# Reshaping a Helical Minibinder Against a DUF4296 Domain

The target is a DUF4296 domain-containing protein from an Ignavibacteria bacterium. The binder is a minibinder of 82 residues. All structures here are computed models, and whether each change helped or hurt binding was likewise predicted by computation, never checked by measurement.

Target sequence: MKKLICFILLSISILSCKSNYRIDENNFVNLYADLLVAKEIYRGNDSGYIKARDSIYTVYNVNHFMVQRTLEYYNSDVEKWKQFFEKVVRRLEEQQTQIKMSN

Starting binder sequence: SKEDILKKRIKRTKALIQALKILQASGALEEAAEENGDISLDDIIDALEDLIADKLDEDPGEDPEDVVEDVLEEFASSLNPN

The predicted pose of the binder on its target:
Amino acid sequence: MKKLICFILLSISILSCKSNYRIDENNFVNLYADLLVAKEIYRGNDSGYIKARDSIYTVYNVNHFMVQRTLEYYNSDVEKWKQFFEKVVRRLEEQQTQIKMSN
Amino acid sequence: SKEDILKKRIKRTKALIQALKILQASGALEEAAEENGDISLDDIIDALEDLIADKLDEDPGEDPEDVVEDVLEEFASSLNPN
Repeated sequence: MKKLICFILLSISILSCKSNYRIDENNFVNLYADLLVAKEIYRGNDSGYIKARDSIYTVYNVNHFMVQRTLEYYNSDVEKWKQFFEKVVRRLEEQQTQIKMSN
Repeated sequence: SKEDILKKRIKRTKALIQALKILQASGALEEAAEENGDISLDDIIDALEDLIADKLDEDPGEDPEDVVEDVLEEFASSLNPN
């Protein structure tokens, strides 16, 4: 009885922590949008972009391994990538709107 | 300016979405995977992003639909140089 209860509790915990290596889609959309902006700011300055990218990864608490695992998820179906990029466009448009409202 | 940066990235990302729609509808992604040993979609996306950026750097006012046509012609040539 005691071992069965412990096994059930462990199983519940595992199900609660699904996709520990994959970046949450909302966070990955925001991360990707920030990388696109950084790429434009540091256009022609590869070393500056690399430093900005690494800083952005730190802000989002992600590393190259987590990014690679996330790419594998989206690589399974081009429709996943299309829908993802539609969300990236929405995120960039939201930032654009915030600038206009602040002025 | 940040407003100009956002405008550029929105235009480029919309062009990328359109390119992926056309490649998906034509079956070209399946053909590329068969011929080139399962090229990953993120590699295709990176190549398309570079081509879109190059075209829009050459002519920033170019219509996104025209950019996509040019990009897809160049992409297809890189996969099948015959």

The site lies mostly on target helices. Leu36, Val37, Leu92 and Ile99 offer greasy surface near one end, and Val78, Trp81 and Phe85 do so near the other. Charged residues, including Glu40, Arg43, Lys82 and Glu93, lie among them. The binder's helix 1 supplies most of the contacts and helix 3 most of the rest. Each candidate below was built on the best design so far, which at first is the starting binder.

## Arg9Tyr

The first candidate replaced Arg9, on binder helix 1, with tyrosine. It was predicted to bind about as well as the starting binder, which stayed in place. Arg9 had formed a salt bridge with target Glu40 and a side-chain hydrogen bond to the backbone of Leu36. Tyr9 lay against Leu36, Val37 and Glu40 instead. Broader packing may have offset the lost charge pairing.

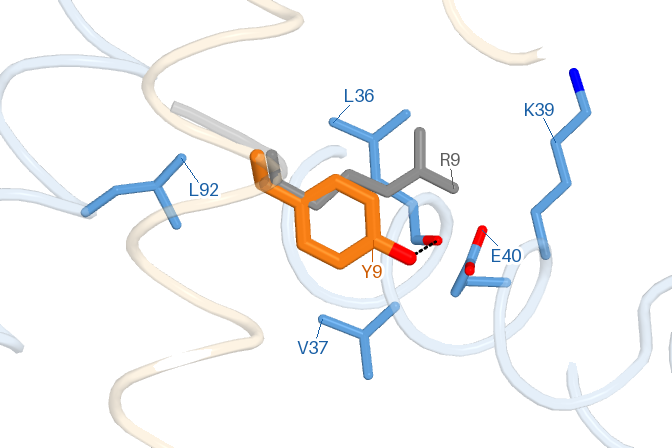
Arg9Tyr in close-up, with the old side chain gray, the new one orange, and target residues Leu36, Val37, Lys39, Glu40 and Leu92 blue. Only one of the repeated predictions is pictured each time, with dashes for its possible hydrogen bonds; the text counts only contacts that most of the models share.

## Lys7Phe, Leu16Lys and Leu20Ile

This candidate made three replacements on helix 1, and it was a poorer predicted binder, so it was dropped. Phe7, like Lys7, only grazed target Gln96. Lys16 kept contact with Phe85 and gained a hydrogen bond to Tyr32, while binder Glu49 lost its own bond to Tyr32. Ile20 still met Lys82 and Phe85 but no longer Val78. A charged lysine probably suits the Phe85 surface less well than leucine, though the three changes cannot be separated.

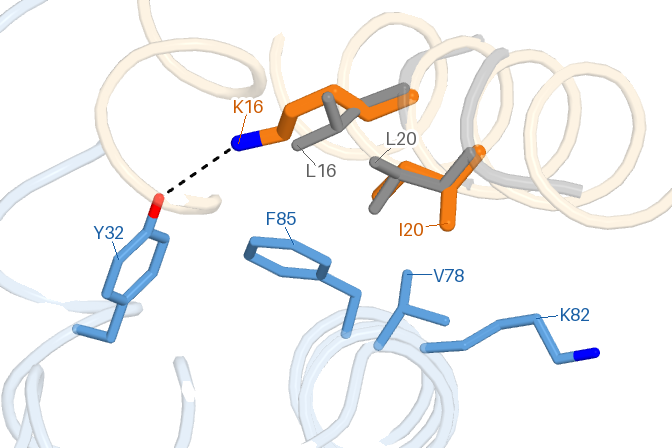
Leu16Lys and Leu20Ile beside target residues Tyr32, Val78, Lys82 and Phe85.

## Ile10Thr

Here Ile10, on helix 1, became threonine. Computed binding was essentially unchanged, and the starting binder remained the best design so far. Ile10 had rested on target Leu92 and Glu93. Thr10 kept Glu93, gave up Leu92 and formed a hydrogen bond to Gln96. That polar contact plausibly made up for the lost greasy one.

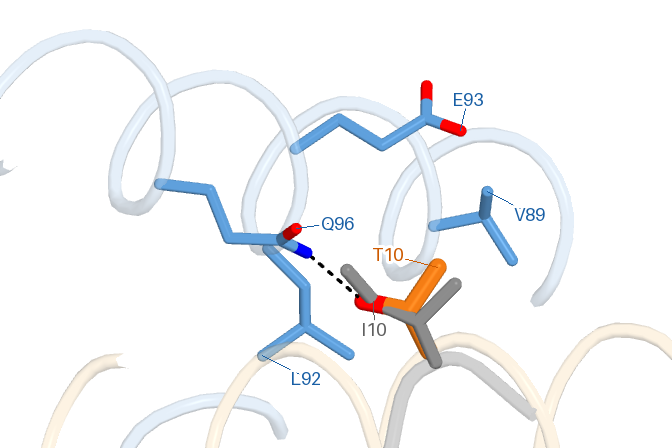
Ile10Thr beside target residues Val89, Leu92, Glu93 and Gln96.

## Lys8Ser, Gln24Lys and Leu41Val

Two replacements on helix 1 were joined by one on helix 3. The candidate was expected to bind about as strongly as before and was not carried forward. Ser8 lost the salt bridge Lys8 had made with target Glu40. Lys24 exchanged a hydrogen bond to Lys82 for a salt bridge with Asp77, and still touched Val78. Val41 kept all of Leu41's contacts, with Asn75, Val78 and Trp81. The salt bridge gained may have balanced the one lost.

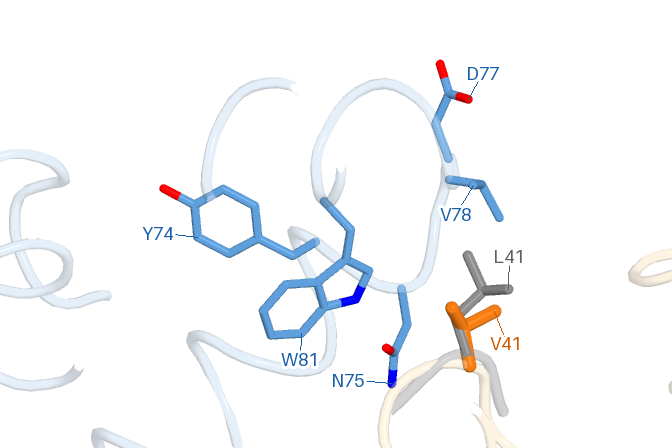
Leu41Val beside target residues Tyr74, Asn75, Asp77, Val78 and Trp81.

## Lys8His

Histidine took the place of Lys8 on its own. The predicted binding held level, and the starting binder was kept. Lys8 had paired with target Glu40 while sitting near the like-charged Arg43. His8 answered Glu40 with a hydrogen bond instead, which suggests that a polar partner for this glutamate can stand in for a fully charged one.

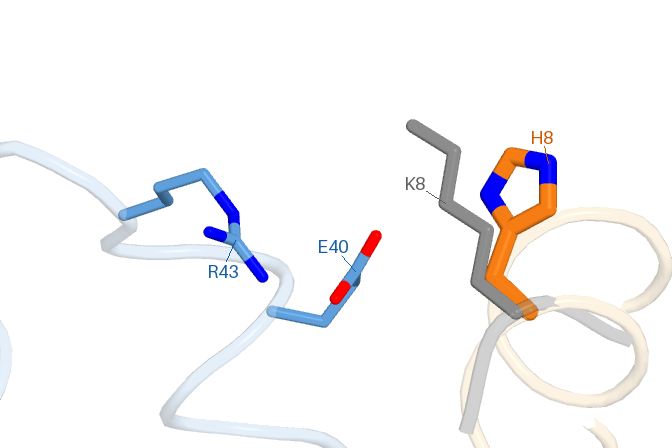
Lys8His beside target residues Glu40 and Arg43.

## Lys8Glu, Arg12Met and Leu29Glu

This candidate removed two positive charges from helix 1 and put a negative one on helix 2. It too was predicted to be on a par with the best design so far, and was set aside. Both salt bridges to target Glu40 disappeared, and Glu29 only skimmed Val78, where Leu29 had packed. Meanwhile binder Arg9 settled against Glu40 and Gln24 bonded to Glu79. These new contacts may have compensated, but the contacts alone do not settle why so much change cost so little.

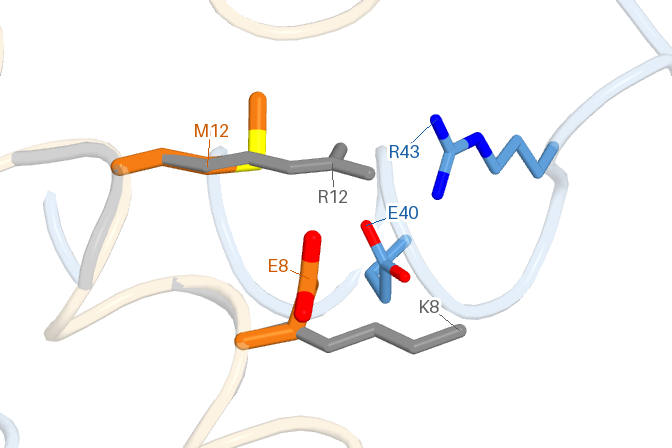
Lys8Glu and Arg12Met beside target residues Glu40 and Arg43.

## Leu6Pro, Leu16Ile and Asp57His

Two helix 1 leucines and an aspartate on helix 3 were replaced together. The candidate was expected to be a far weaker binder, and the starting binder stayed. Leu6 had packed on target Gln95 and Gln96; Pro6 held no lasting contact. Ile16 moved from Phe85 to Glu40, and His57 lay against Arg43. Lys2 lost Ile99, and Leu20 lost Val78. Proline tends to disrupt helices, which is a likely contributor, although the other two changes came with it.

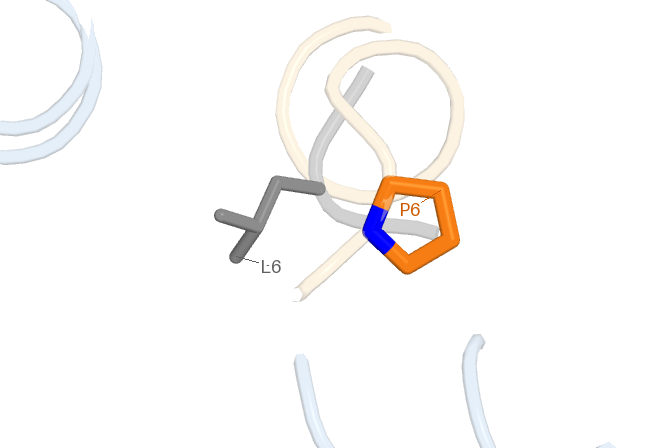
Leu6Pro, with the old binder laid onto the new pose and no target residue close enough to be drawn.

## Gln24Asp

At position 24, on helix 1, glutamine became aspartate. Computed binding neither rose nor fell appreciably, so nothing was carried forward. Gln24 had touched target Val78 and hydrogen-bonded to Lys82. Asp24 kept Val78 and formed a salt bridge with Lys82, but also sat near the like-charged Glu79. The attraction and the repulsion may roughly have cancelled.

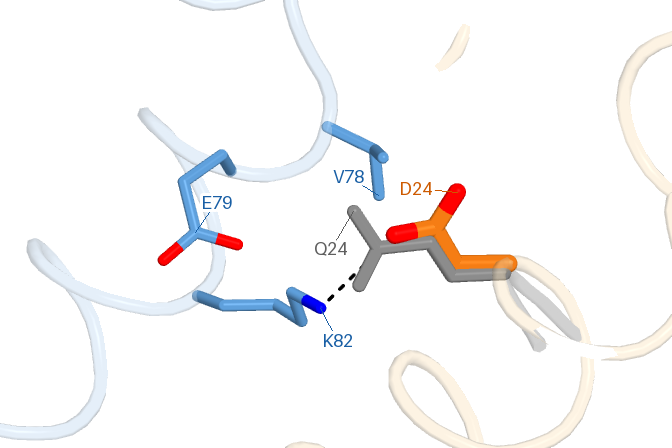
Gln24Asp beside target residues Val78, Glu79 and Lys82.

## Leu16Ile

Leu16Ile, seen earlier in a group, was now tried alone. It made no real difference to predicted binding, and the starting binder was retained. Both side chains packed on target Phe85. They are similar in size and equally nonpolar, which probably explains the tie. It also makes this replacement an unlikely main cause of the earlier group's large loss.

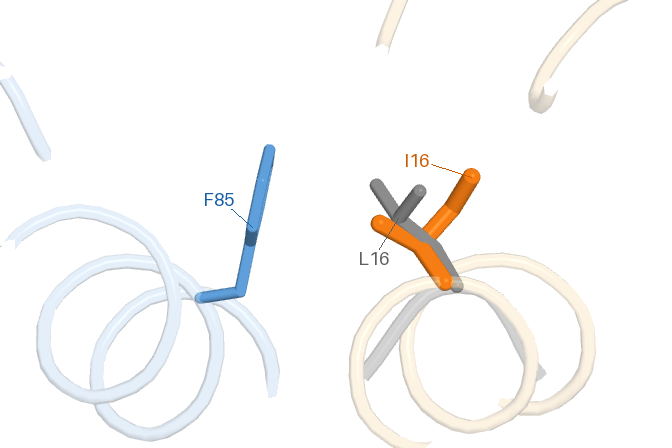
Leu16Ile beside target residue Phe85.

## Leu6Glu

Glutamate replaced Leu6 as a single change. Computed binding went down sharply, and the candidate was rejected. The binder also took up a different pose, in which Glu6 merely grazed target Ile99 instead of packing on Gln95 and Gln96. With no other replacement present, the loss traces to position 6. A charged side chain is probably a poor substitute for a greasy one here.

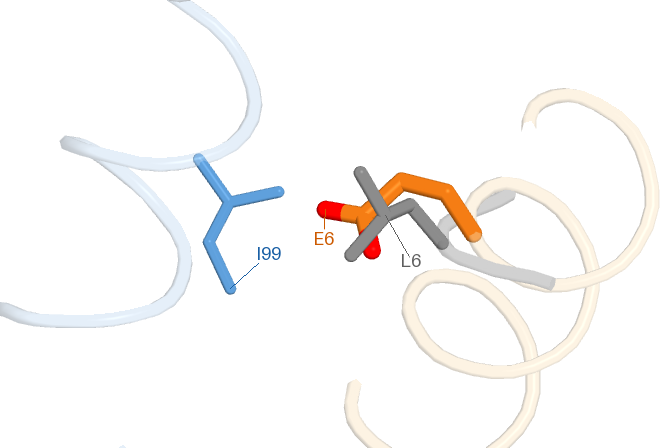
Leu6Glu beside target residue Ile99, with the old binder laid onto the new pose.

## Leu29Phe, Asp42Ser and Ile45Asn

One replacement fell on helix 2 and two on helix 3. Together they made a poorer predicted binder, which was not kept. Phe29 still packed on target Val78. Ser42 kept the backbone hydrogen bond to Asn75 but lost Asp42's side-chain bond to it and the packing on Leu71 and Asn75. Asn45 held Phe85 but let go of Trp81, and Glu49 lost Tyr32. The thinner helix 3 contacts are the likelier cause, with no single change isolated.

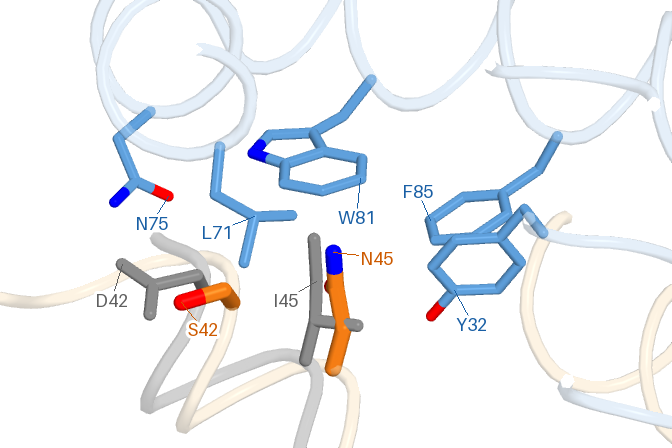
Asp42Ser and Ile45Asn beside target residues Tyr32, Leu71, Asn75, Trp81 and Phe85.

## Lys2Met, Ser40Glu and Lys55Glu

These replacements fell on helix 1, a loop and helix 3. The candidate was a better predicted binder and became the best design so far, so all three were carried forward. Lys2 had packed on target Ile99; Met2 reached both Ile99 and Val37. Glu40 of the binder, like Ser40, barely met Asn75, and position 55 had no steady contact before or after. The wider nonpolar contact at Met2 is the most visible gain, but the credit cannot be assigned to it alone.

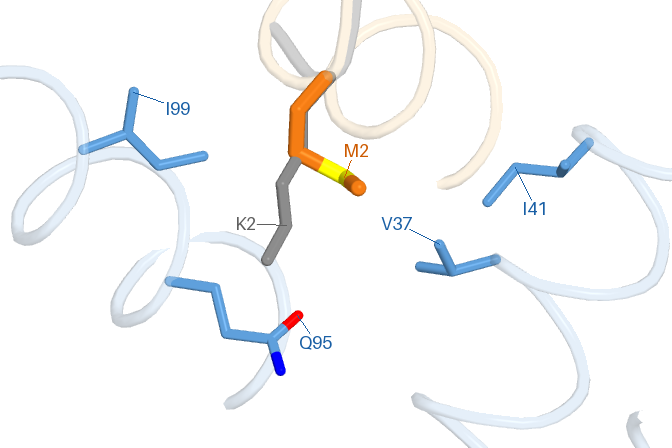
Lys2Met beside target residues Val37, Ile41, Gln95 and Ile99.

## Lys8Glu, Arg12Ala and Leu20His

Three helix 1 replacements were made on the new best design. The result was expected to bind far more weakly, and it was discarded. Lys8 and Arg12 had both formed salt bridges with target Glu40, and Leu20 had packed on Val78, Lys82 and Phe85. The model gave no dependable placement for the changed binder, so its new contacts cannot be read. Losing charge pairing and greasy packing together may have been too much, but the share of each is unknown.

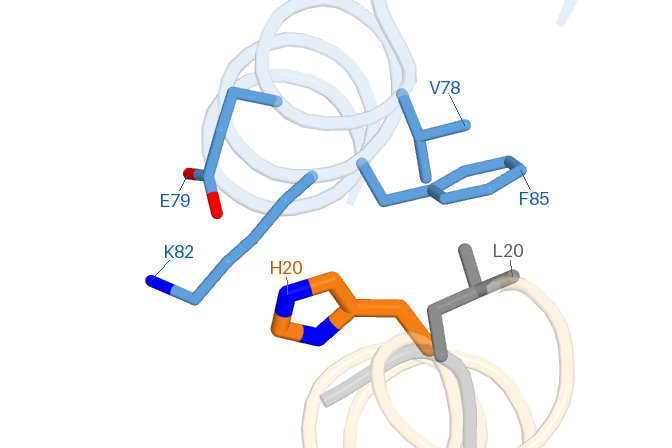
Leu20His beside target residues Val78, Glu79, Lys82 and Phe85.

## Leu6Asn

Position 6 was tested again, this time with asparagine. The candidate was a much poorer predicted binder, and the best design so far stood. The pose shifted, and Asn6 only brushed target Ile99. Met2 lost Val37 and Ile99, and Ile5 lost Val37. Asparagine is uncharged, so polarity alone, without charge, appears enough to spoil this spot.

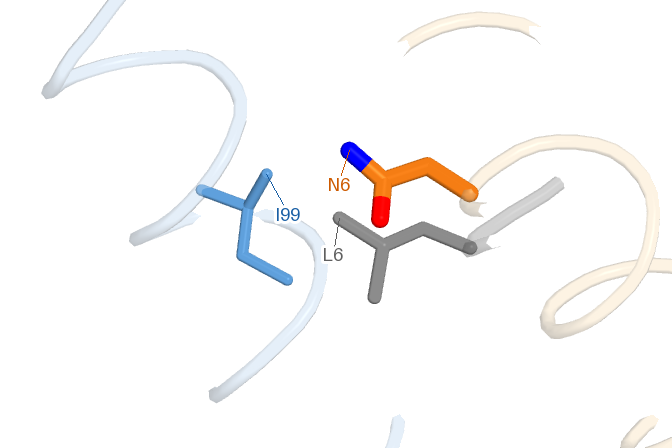
Leu6Asn beside target residue Ile99, with the old binder laid onto the new pose.

## Arg9Leu

Leucine now replaced Arg9. Computed binding went up, and Leu9 was carried forward in the new best design. Arg9 had packed on target Leu36 and Glu40 and paired with Glu40's charge. Leu9 gave that up and packed on Leu36, Val37 and Leu92. Elsewhere, Asp50 and Asp54 formed salt bridges with Lys39 and Arg43. A wholly nonpolar side chain probably suits these greasy neighbors better than arginine, or than tyrosine with its polar hydroxyl.

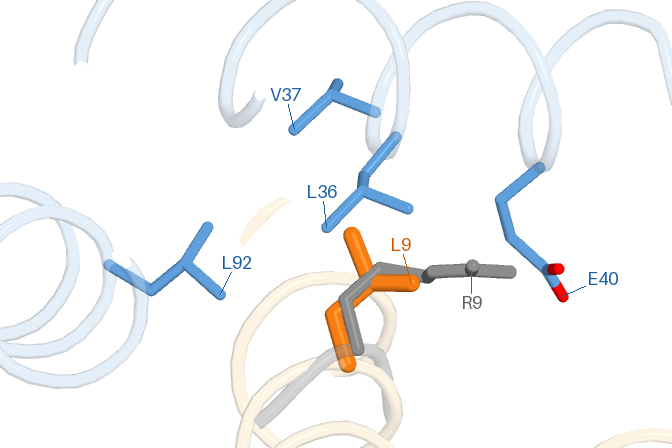
Arg9Leu beside target residues Leu36, Val37, Glu40 and Leu92.

## Glu74Gln

This replacement, on helix 4, removed one negative charge. Predicted binding stayed about the same, and Glu74 was kept. Neither side chain had a steady contact with the target, which fits the lack of effect.

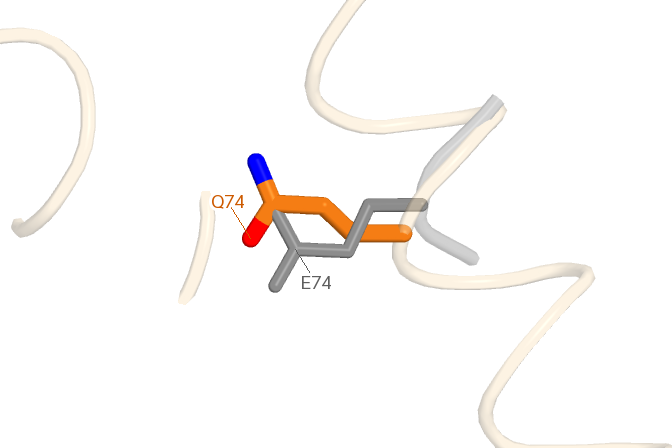
Glu74Gln, with no target residue close enough to be drawn.

## Ile52Leu

On helix 3, Ile52 became leucine. The candidate was predicted to be no stronger or weaker to any clear degree, and Ile52 stayed. Neither side chain touched the target steadily. Nearby, Lys8 packed on target Glu40, while Asp57 came close to that same like-charged residue. The swap itself was between two similar nonpolar side chains.

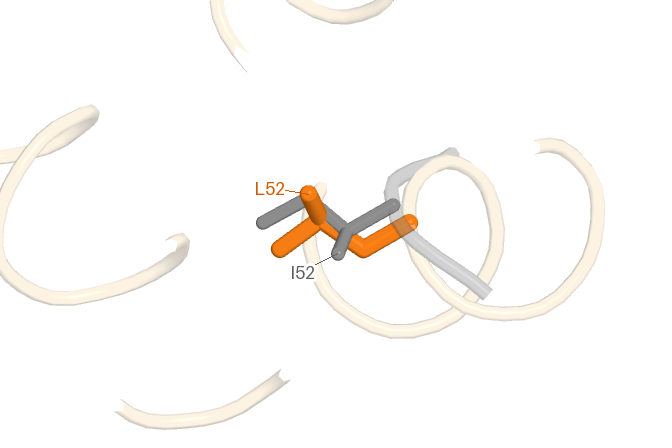
Ile52Leu, with no target residue close enough to be drawn.

## Leu6Ile, Leu16Tyr and Leu41Ile

Three leucines, two on helix 1 and one on helix 3, were replaced at once. The candidate was expected to be a weaker binder and was not adopted. Ile6 kept target Gln96 but traded Gln95 for Leu92, Tyr16 still packed on Phe85, and Ile41 kept all of Leu41's contacts. Leu9 lost Leu92, and Asp50's salt bridge to Lys39 gave way to one from Glu49. The lost Leu9 contact may have mattered, but the contacts do not single out a cause.

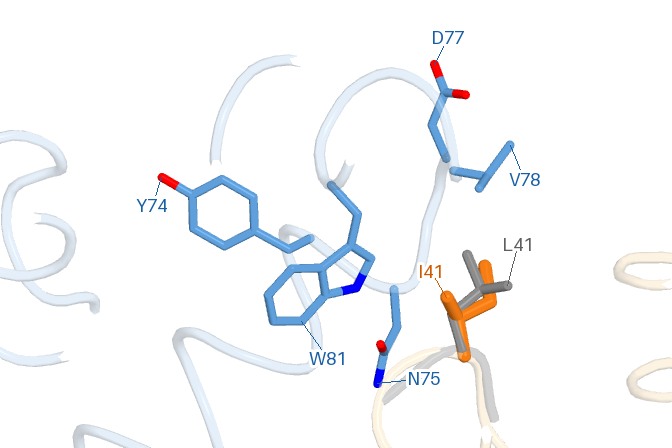
Leu41Ile beside target residues Tyr74, Asn75, Asp77, Val78 and Trp81.

## The final design

The best design overall was the one that carried Lys2Met, Arg9Leu, Ser40Glu and Lys55Glu. It was a better predicted binder than the starting design.

Final binder sequence: SMEDILKKLIKRTKALIQALKILQASGALEEAAEENGDIELDDIIDALEDLIADELDEDPGEDPEDVVEDVLEEFASSLNPN

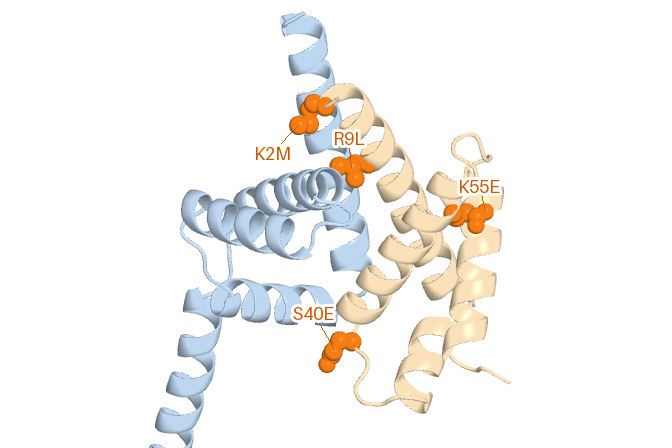
The whole final complex, with the target pale blue, the binder pale orange, and the side chains that differ from the start shown as orange spheres.

## What this target wants from a binder

The predictions favor a greasy helix 1 face. Position 6 gave the clearest warning: glutamate and asparagine, each tried alone, brought large predicted losses, so leucine is the safe choice. Proline and isoleucine there also came with losses, but in groups. Position 9 favored leucine against target Leu36, Val37 and Leu92, while tyrosine merely matched arginine. Methionine at position 2 is promising beside Val37 and Ile99, though it arrived with two other changes.

Near target Phe85, position 16 accepted leucine or isoleucine; lysine and tyrosine appeared only in weaker groups. Leucine at position 20 is worth keeping, since both groups that changed it did worse. On helix 3, Asp42 and Ile45 are also best left alone, on the evidence of one mixed group.

Polar positions were more forgiving. Position 8, facing target Glu40, tolerated histidine alone and serine or glutamate in groups that held level, though glutamate also appeared in a group that failed. Position 24 accepted aspartate alone and lysine in a group, and position 10 accepted threonine. Changes at positions 52 and 74, away from the target, did little. The main things to avoid are polar or charged side chains at position 6 and several simultaneous changes to the helix 1 contacts.